The target is a YlxR domain-containing protein from Kocuria: MSADSRRTCIGCRTTEHPDQLVRVVTEPTDSGLRAVVDRDGRLGGRGAWLHPSHECLDSALRRRAFRRAFRAVVDTEAVAPALDALLSTGAAPATGRTSADHSRPRTAARAVRPDR

The starting antibody Fv, with its heavy and light chains each numbered sequentially: VH: EVQLVESGGGLVQPGGSLRLSCAASGFTFSIYSMNWVRQAPGKGLEWVGEIASIDADYTTHYAESVKGRFTISRDDSKNSLYLQMNSLKTEDTAVYYCARADIIVLRRGGVIYTFDPWGQGTTVTVSS VL: DIVMTQTPLSLSVTPGQPASISCKSSQSLLDSYGYTLLNWVLQKPGQSPQRLIYEVSKRFSGVPDRFSGSGSGTDFTLKISRVEAEDVGVYYCMQGRIPRTFGQGTKLEIK

Folding the sequences together gives this model.
């Protein structure tokens, strides 16, 4: 269970426990799709995982990782401000790293550590 | 400290060209959309245009009054935003501010576009 | 383009008294999600603009509660319940659709 619960940050590609990451989902808009940070874990749909850090967001944007993760062009313009709001309120997980890949998880969910 | 500092303003004749720069510091410049806003002497604020991040292929939008004459670009490796102004007119005389987009997503997908921070501005004077 | 019209363009207020600034848009600012895309911006003397209120009535962090926004559709109001010396400056309403547009500004001064 714990190995299967781990997620990969789409920025740095490190696999982490979900507590270390924020979930990003898409929501429809009049012109397409927008990426939004799912602070409460209450939004449905396909999710991508990201360390709540500018460093990992920058890496994800440069690599077009949101487009690949969601298999669609998505508007990511609001993600940075949403991370800043999280970090300023102290609601963010621990320091950012790792990416999430919900379509093709690597075997990194294997035996490294069951009890982390 | 988050800062934006504009430079490159000056006096130029109508029909001339000028390039403004905005240096960003204290934040990760590359992840934000960036804007230019201007203020003519004794007048109010006028949005000039915007440029997105690399994920959106640096897509730009412009106010109609500058479309075709002004070009916004950015160099993320230098934390810099640029405004190339061509075919300048006297009505382009203004203080030019750069501003970082501070976009608020509302529940159910509404979006509020705001700006924070703003730079100190650089003055462009277009006169004969 | 959405034209934003402010009244008055200039306002002189005794300290401690209320102030009220009107903003009218040429089109409804209501979006398809039921939100109204109207913001307020303040430019204090000799300073760059700064954010004040978003989505009609929501104050940014650090904005005193003596500032309140109201309105709907095309008619909006910014109120200051008790004007203080630090409130001097030019107030702009702004709408966020492309092209983004500002009102002409309302200069607030202390008598």
């Amino acid at each position: 269970m714990s190995a299967d619960s781990r997620r990969t940050c789409i920025g740095c590609r490190t696999t982490e426990h979900p507590d270390q990451l924020v979930r990003v989902v898409t929501e429809p808009t009049d012109s397409g799709l927008r990426a939004v940070v799912d602070r409460d874990g209450r939004l449905g749909g396909r999710g991508a995982w990201l360390h709540p850090s500018h460093e990992c967001l920058d890496s994800a944007l440069r690599r077009r990782a949101f487009r690949r993760a969601f298999r669609a062009v998505v508007d990511t313009e609001a993600v940075a401000p949403a991370l800043d709001a999280l970090l300023s309120t102290g609601a963010a997980p621990a320091t950012g790293r790792t990416s999430a890949d919900h379509s093709r998880p690597r075997t990194a969910a294997r035996a490294v550590r069951p009890d982390r | 400290e988050v800062q934006l500092v504009e430079s490159g303003g000056g006096l130029v004749q109508p029909g001339g060209s000028l390039r403004l720069s905005c240096a960003a510091s204290g934040f990760t410049f590359s992840i934000y959309s960036m804007n230019w806003v201007r203020q003519a002497p004794g007048k109010g604020l006028e949005w000039v245009g915007e440029i997105a991040s690399i994920d959106a292929d640096y897509t730009t939008h412009y106010a109609e009054s500058v479309k075709g004459r002004f070009t916004i670009s950015r160099d993320d490796s230098k934390n810099s935003l640029y405004l190339q102004m061509n075919s300048l007119k006297t009505e382009d005389t203004a203080v030019y501010y750069c501003a970082r987009a501070d976009i608020i997503v509302l529940r159910r997908g509404g979006v509020i576009y705001t700006f924070d921070p703003w730079g100190q501005g650089t003055t462009v004077t277009v006169s004969s | 383009d959405i034209v934003m019209t402010q009244t008055p363009l200039s306002l002189s207020v005794t300290p401690g008294q209320p102030a009220s600034i009107s903003c009218k848009s040429s089109q409804s600012l209501l979006d398809s999600y039921g939100y109204t895309l109207l913001n307020w911006v303040l430019q204090k003397p000799g300073q760059s603009p700064q954010r004040l209120i978003y989505e009609v009535s929501k104050r940014f962090s650090g904005v005193p509660d003596r500032f309140s926004g109201s309105g709907s559709g095309t008619d909006f109001t910014l109120k200051i319940s008790r004007v203080e010396a630090e409130d001097v400056g030019v107030y702009y309403c702004m709408q966020g659709r492309i092209p983004r547009t500002f009102g002409q500004g309302t200069k607030l001064e202390i008598k």

Every structure, gain, loss and tie described here is computed rather than measured.

## Design 1: heavy Ser53Leu

With heavy Ser53Leu, predicted association is strongly disfavored relative to the starting Fv, our first running best. Ser53, in CDR-H2, only grazes target Leu61. Leucine adds nonpolar bulk, but the variant has no reliable bound structure, so contacts cannot explain the loss.

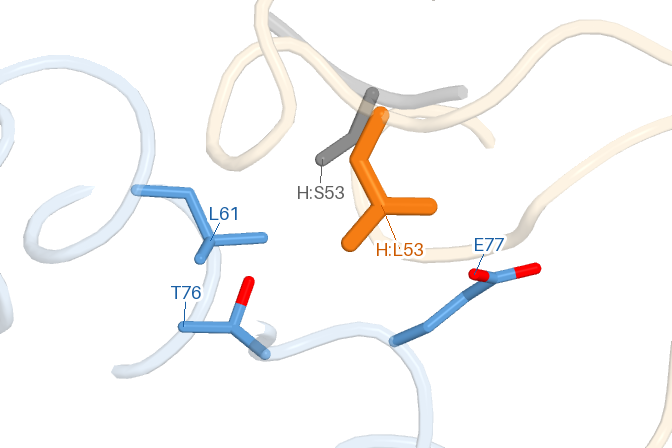
Heavy Ser53Leu overlaid on the earlier pose, with the old side chain gray, the new one orange, and target Leu61, Thr76 and Glu77 blue. The close-ups each come from a single predicted structure, whose polar contacts are dashed; the description keeps to bonds found in a majority of the models.

## Design 2: heavy Val111Asp

Once heavy Val111Asp is introduced, the Fv is predicted to bind far more weakly. Val111, in CDR-H3, rests against target Arg34. Aspartate might seem a natural partner for arginine, yet no dependable pose emerges. The site may prefer nonpolar contact to a charge that is costly to strip of water.

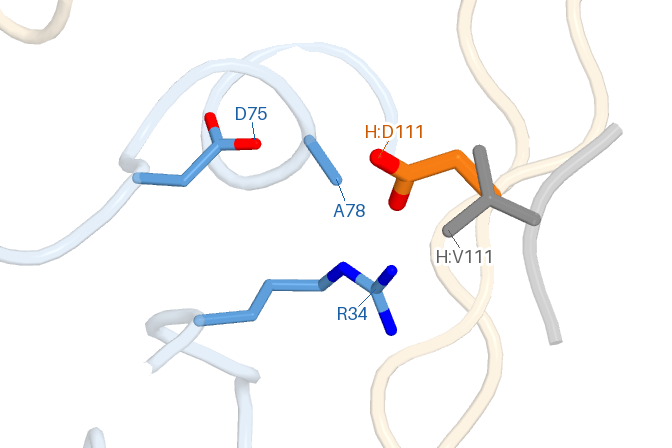
Heavy Val111Asp overlaid on the earlier pose, with target Arg34, Asp75 and Ala78.

## Design 3: heavy Ile103Asn

With heavy Ile103Asn, computed binding comes out far weaker than for the running best. The CDR-H3 isoleucine lies against target Glu77 and Ala78, whereas the variant cannot be placed with confidence. A polar amide is probably a poor replacement for that hydrocarbon surface.

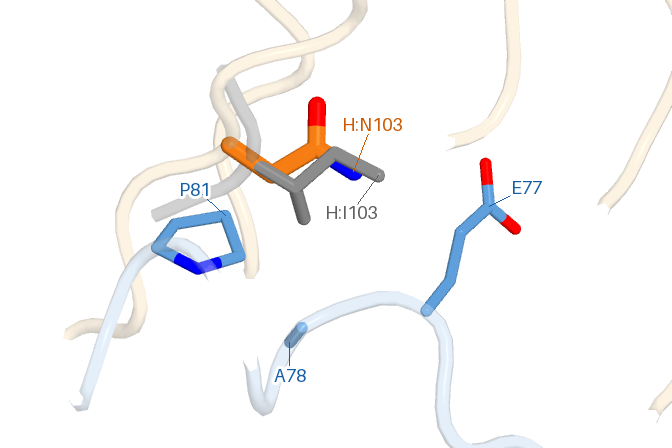
Heavy Ile103Asn overlaid on the earlier pose, with target Glu77, Ala78 and Pro81.

## Design 4: heavy Val111Trp

With heavy Val111Trp, the Fv is expected to rank far below the running best as a binder. Valine's contact with target Arg34 gives way to an uncertain binding arrangement. Tryptophan is largely nonpolar too, so its bulk is the likelier problem.

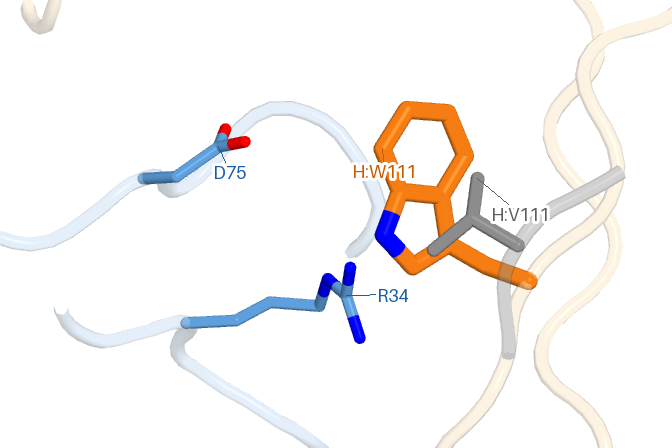
Heavy Val111Trp overlaid on the earlier pose, with target Arg34 and Asp75.

## Design 5: heavy Ser33Asn/Ile54Leu

Should the Fv carry heavy Ser33Asn/Ile54Leu, its predicted affinity falls sharply. Ser33, in CDR-H1, hydrogen-bonds to target Glu77, while Ile54, in CDR-H2, leans on target Arg62 and makes a backbone hydrogen bond with Arg64. The variant yields no trustworthy pose. Either change of shape could spoil the fit, and their effects cannot be separated.

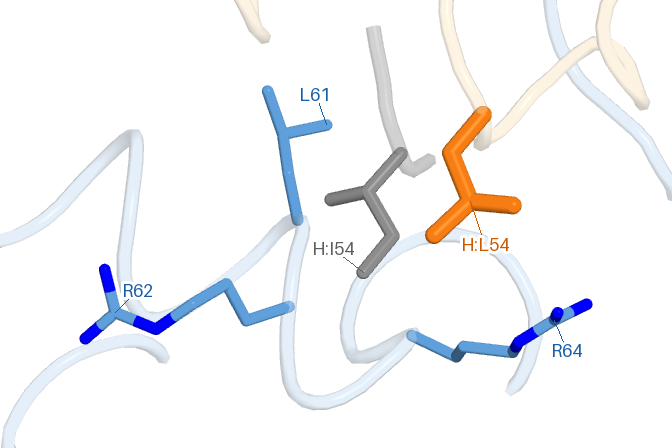
Heavy Ile54Leu, with target Leu61, Arg62 and Arg64.

## Design 6: heavy Ala52Lys/Ile103Val

For the Fv carrying heavy Ala52Lys/Ile103Val, modelled association is favored over the running best. Ala52, in CDR-H2, has no lasting contact, but lysine forms salt bridges with target Asp75 and Glu77. Val103 preserves the packing against target Glu77 and Ala78, and as the pose shifts, heavy Gly110 gains a backbone hydrogen bond to target Glu27. Charge pairing is a plausible cause, although this design does not isolate it. Both substitutions are carried forward.

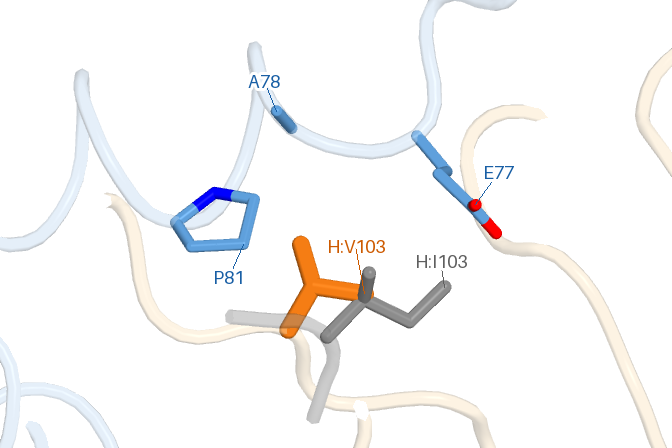
Heavy Ile103Val, with target Glu77, Ala78 and Pro81.

## Design 7: heavy Asp55Val

Once heavy Asp55Val is introduced, the Fv becomes a much weaker binder in the prediction. Asp55, in CDR-H2, sits against target Leu61 and Arg64 and makes a backbone hydrogen bond with Arg67. With valine, no convincing complex emerges, perhaps because this arginine-rich neighborhood suits an acid better than a branched hydrocarbon. Asp55 stays.

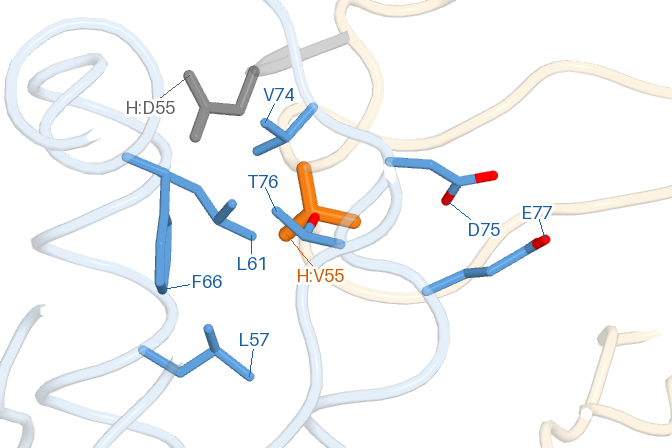
Heavy Asp55Val overlaid on the earlier pose, with target residues including Leu61, Phe66 and Thr76.

## Design 8: heavy Ser53Leu

With heavy Ser53Leu, now alongside Lys52 and Val103, predicted binding comes out stronger than for the running best. Serine only brushes target Leu61 and Thr76, whereas leucine settles against Thr76 in a shifted pose. The same substitution is very costly in design 1, so the intervening changes may have made room for it. Leu53 joins the running best, showing that a substitution's value depends on its background.

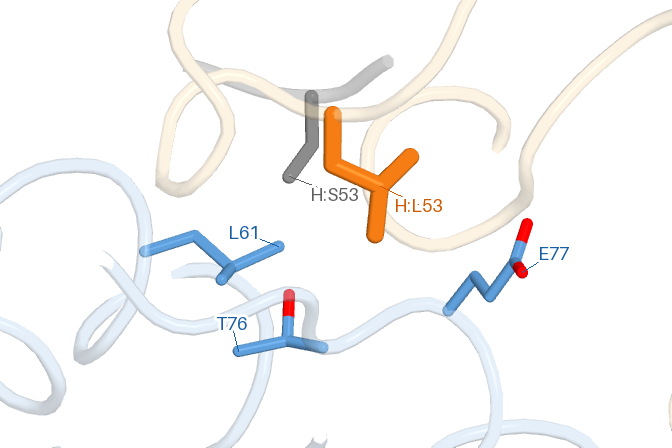
Heavy Ser53Leu, with target Leu61, Thr76 and Glu77.

## Design 9: heavy Asp102Ala

With heavy Asp102Ala, the Fv is expected to rank alongside the running best. This CDR-H3 aspartate just reaches target Pro81, and alanine makes no stable contact, so there is probably little to lose in this pose. A close approach of like charges, heavy Glu50 and target Glu77, also disappears without net benefit. Asp102 is retained.

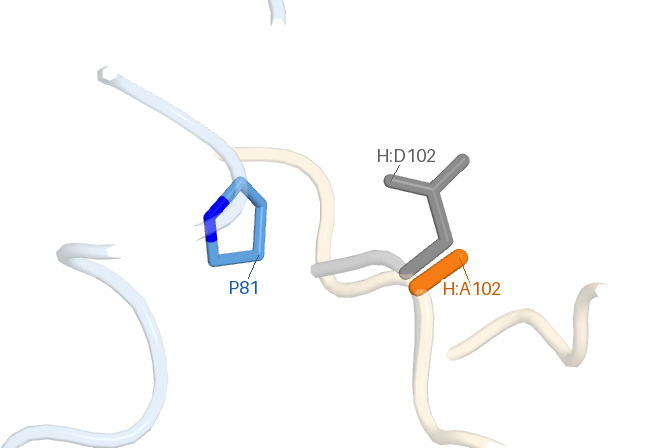
Heavy Asp102Ala, with target Pro81.

## Design 10: heavy Val111Ala

Should the Fv carry heavy Val111Ala, its computed affinity rises. Alanine still touches target Arg34, but the pose adjusts. Heavy Ile54 trades packing against target Arg64 for packing against Arg62 and a backbone hydrogen bond with Arg64, while heavy Asp55 gains a hydrogen bond to target Thr76. Heavy Lys52 and Leu53 lose their packing against target Asp75 and Thr76, respectively.

Given the aspartate and tryptophan results, a small, uncharged side chain seems to let the interface seat best. This design becomes the running best.

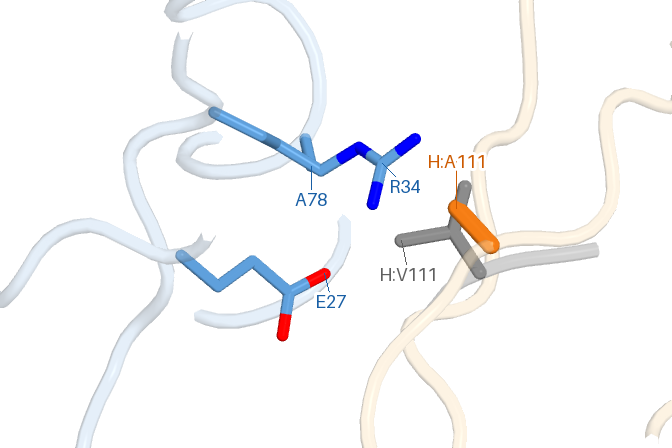
Heavy Val111Ala, with target Glu27, Arg34 and Ala78.

## Design 11: heavy Val103Ile

For the Fv carrying heavy Val103Ile, predicted association is on par with the running best. Both residues lie against target Glu77 and Ala78, but isoleucine lacks valine's backbone hydrogen bond with target Arg116. In the shifted pose, heavy Asp55 gains a backbone hydrogen bond with target Arg64, and heavy Arg107 nears the like-charged target Arg39. This neutral reversal suggests that Lys52 drives the gain in design 6, though the background now differs. Val103 stays.

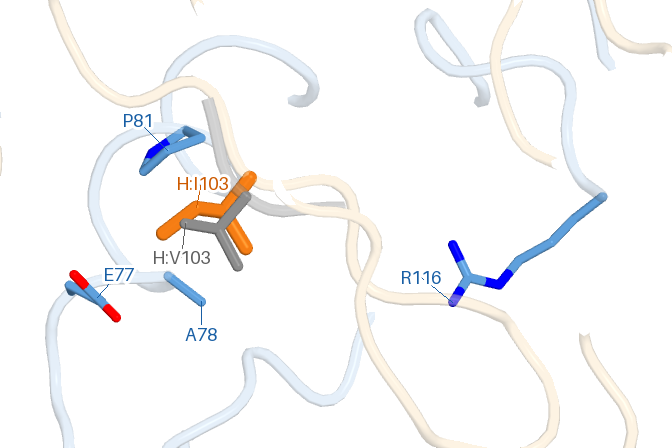
Heavy Val103Ile, with target Glu77, Ala78, Pro81 and Arg116.

## Design 12: heavy Ser30Asn

Once heavy Ser30Asn is introduced, the Fv is modelled as a weaker binder. Either CDR-H1 residue hydrogen-bonds to target Asp58, but the pose moves. Heavy Thr28, Leu53 and Ile54 lose packing against target His54, Leu61 and Arg62, respectively, while CDR-H2 gains packing against target Asp75, Thr76 and Arg64. The longer asparagine may keep its bond at the expense of the surrounding fit, and it is not carried forward.

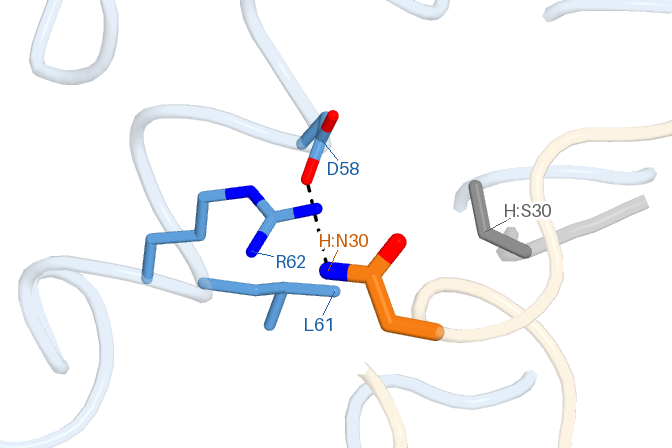
Heavy Ser30Asn, with target Asp58, Leu61 and Arg62.

## Design 13: heavy Ser33Arg/Asp116Tyr

With heavy Ser33Arg/Asp116Tyr, predicted binding comes out weaker than for the running best. Arg33 replaces serine's hydrogen bond and packing at target Glu77 with a salt bridge, while heavy position 116, in CDR-H3, has no persistent contact before or after. The pose shifts and light Ser32 gains a hydrogen bond to target Asp30, but heavy Lys52 loses its bridges to target Asp75 and Glu77. Arginine may displace the lysine, although an indirect effect of Tyr116 cannot be excluded. Neither substitution is kept.

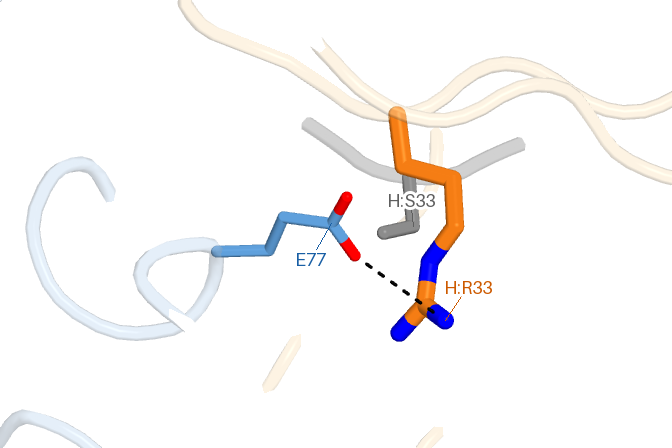
Heavy Ser33Arg, with target Glu77.

## Design 14: heavy Leu106Phe

With heavy Leu106Phe, the Fv is predicted to rank level with the running best. Neither CDR-H3 side chain steadily engages the target, which may explain the tolerance. A shift brings heavy Val103 against target Pro81 and light Tyr33 against target Pro28, to no clear advantage. Leu106 remains.

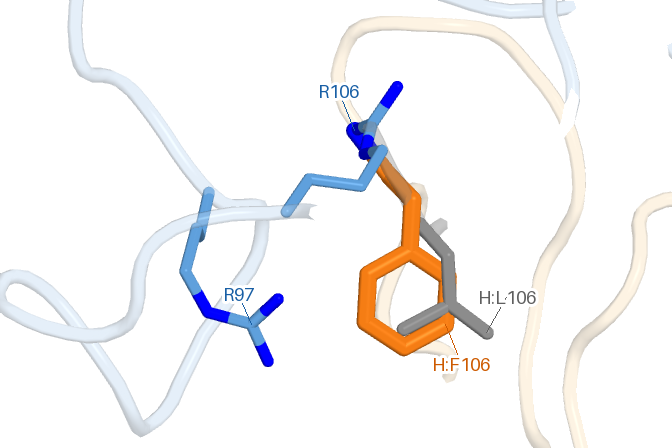
Heavy Leu106Phe, with the earlier binder overlaid on the new pose and target Arg97 and Arg106 shown.

## Design 15: light Ser32Thr

Should the Fv carry light Ser32Thr, its predicted affinity holds steady. Although the pose moves, this CDR-L1 position only skims target Asp30 with either residue, so the added methyl group appears to contribute little. The running best is unchanged.

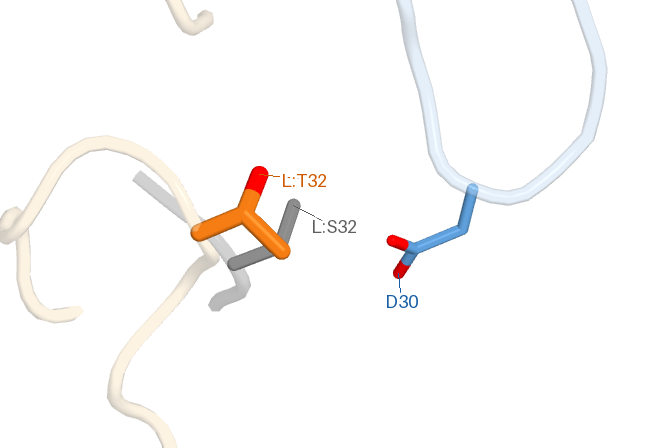
Light Ser32Thr, with target Asp30.

## What the predictions favor

The best overall is design 10, which carries heavy Ala52Lys/Ser53Leu/Ile103Val/Val111Ala. Its interface is confidently modelled, and it is predicted to bind far better than the starting Fv.

Its sequence is: VH: EVQLVESGGGLVQPGGSLRLSCAASGFTFSIYSMNWVRQAPGKGLEWVGEIKLIDADYTTHYAESVKGRFTISRDDSKNSLYLQMNSLKTEDTAVYYCARADVIVLRRGGAIYTFDPWGQGTTVTVSS VL: DIVMTQTPLSLSVTPGQPASISCKSSQSLLDSYGYTLLNWVLQKPGQSPQRLIYEVSKRFSGVPDRFSGSGSGTDFTLKISRVEAEDVGVYYCMQGRIPRTFGQGTKLEIK

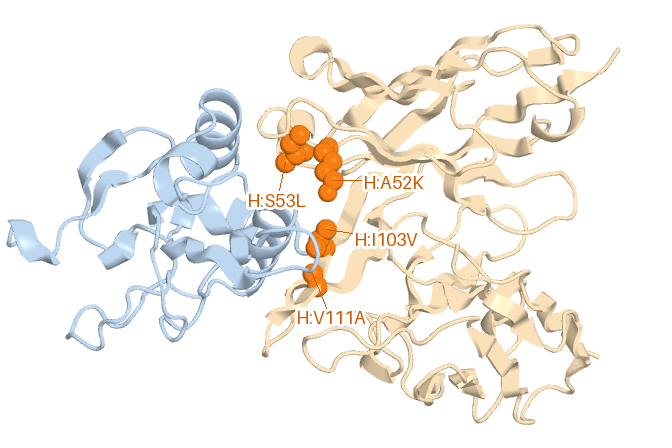
The final complex, with the target pale blue, the binder pale orange, and the side chains of heavy Ala52Lys/Ser53Leu/Ile103Val/Val111Ala as orange spheres.

The heavy chain carries most of the interface. At target Asp75 and Glu77, the predictions favor a positive charge from heavy Lys52, with the small heavy Ser33 also bonding to Glu77. Around target Asp58 and Leu61, they favor a short hydrogen-bonding side chain at heavy 30 and, once Lys52 and Val103 are present, leucine at heavy 53. Heavy 55 prefers aspartate, heavy 103 valine or isoleucine, and heavy 111 a small nonpolar residue against target Arg34.

Other modelled contacts are untested by substitution: heavy Ile31 lies against target Leu57 and Leu61, heavy Tyr32 hydrogen-bonds to target Asp84, and heavy Asp57 pairs with target Arg64.

On the heavy chain, the predictions argue against an acid or a large ring at 111, a polar amide at 103, valine at 55, and longer side chains at 30 and possibly 33. They favor adding charge pairs and packing only where the neighboring contacts can accommodate them.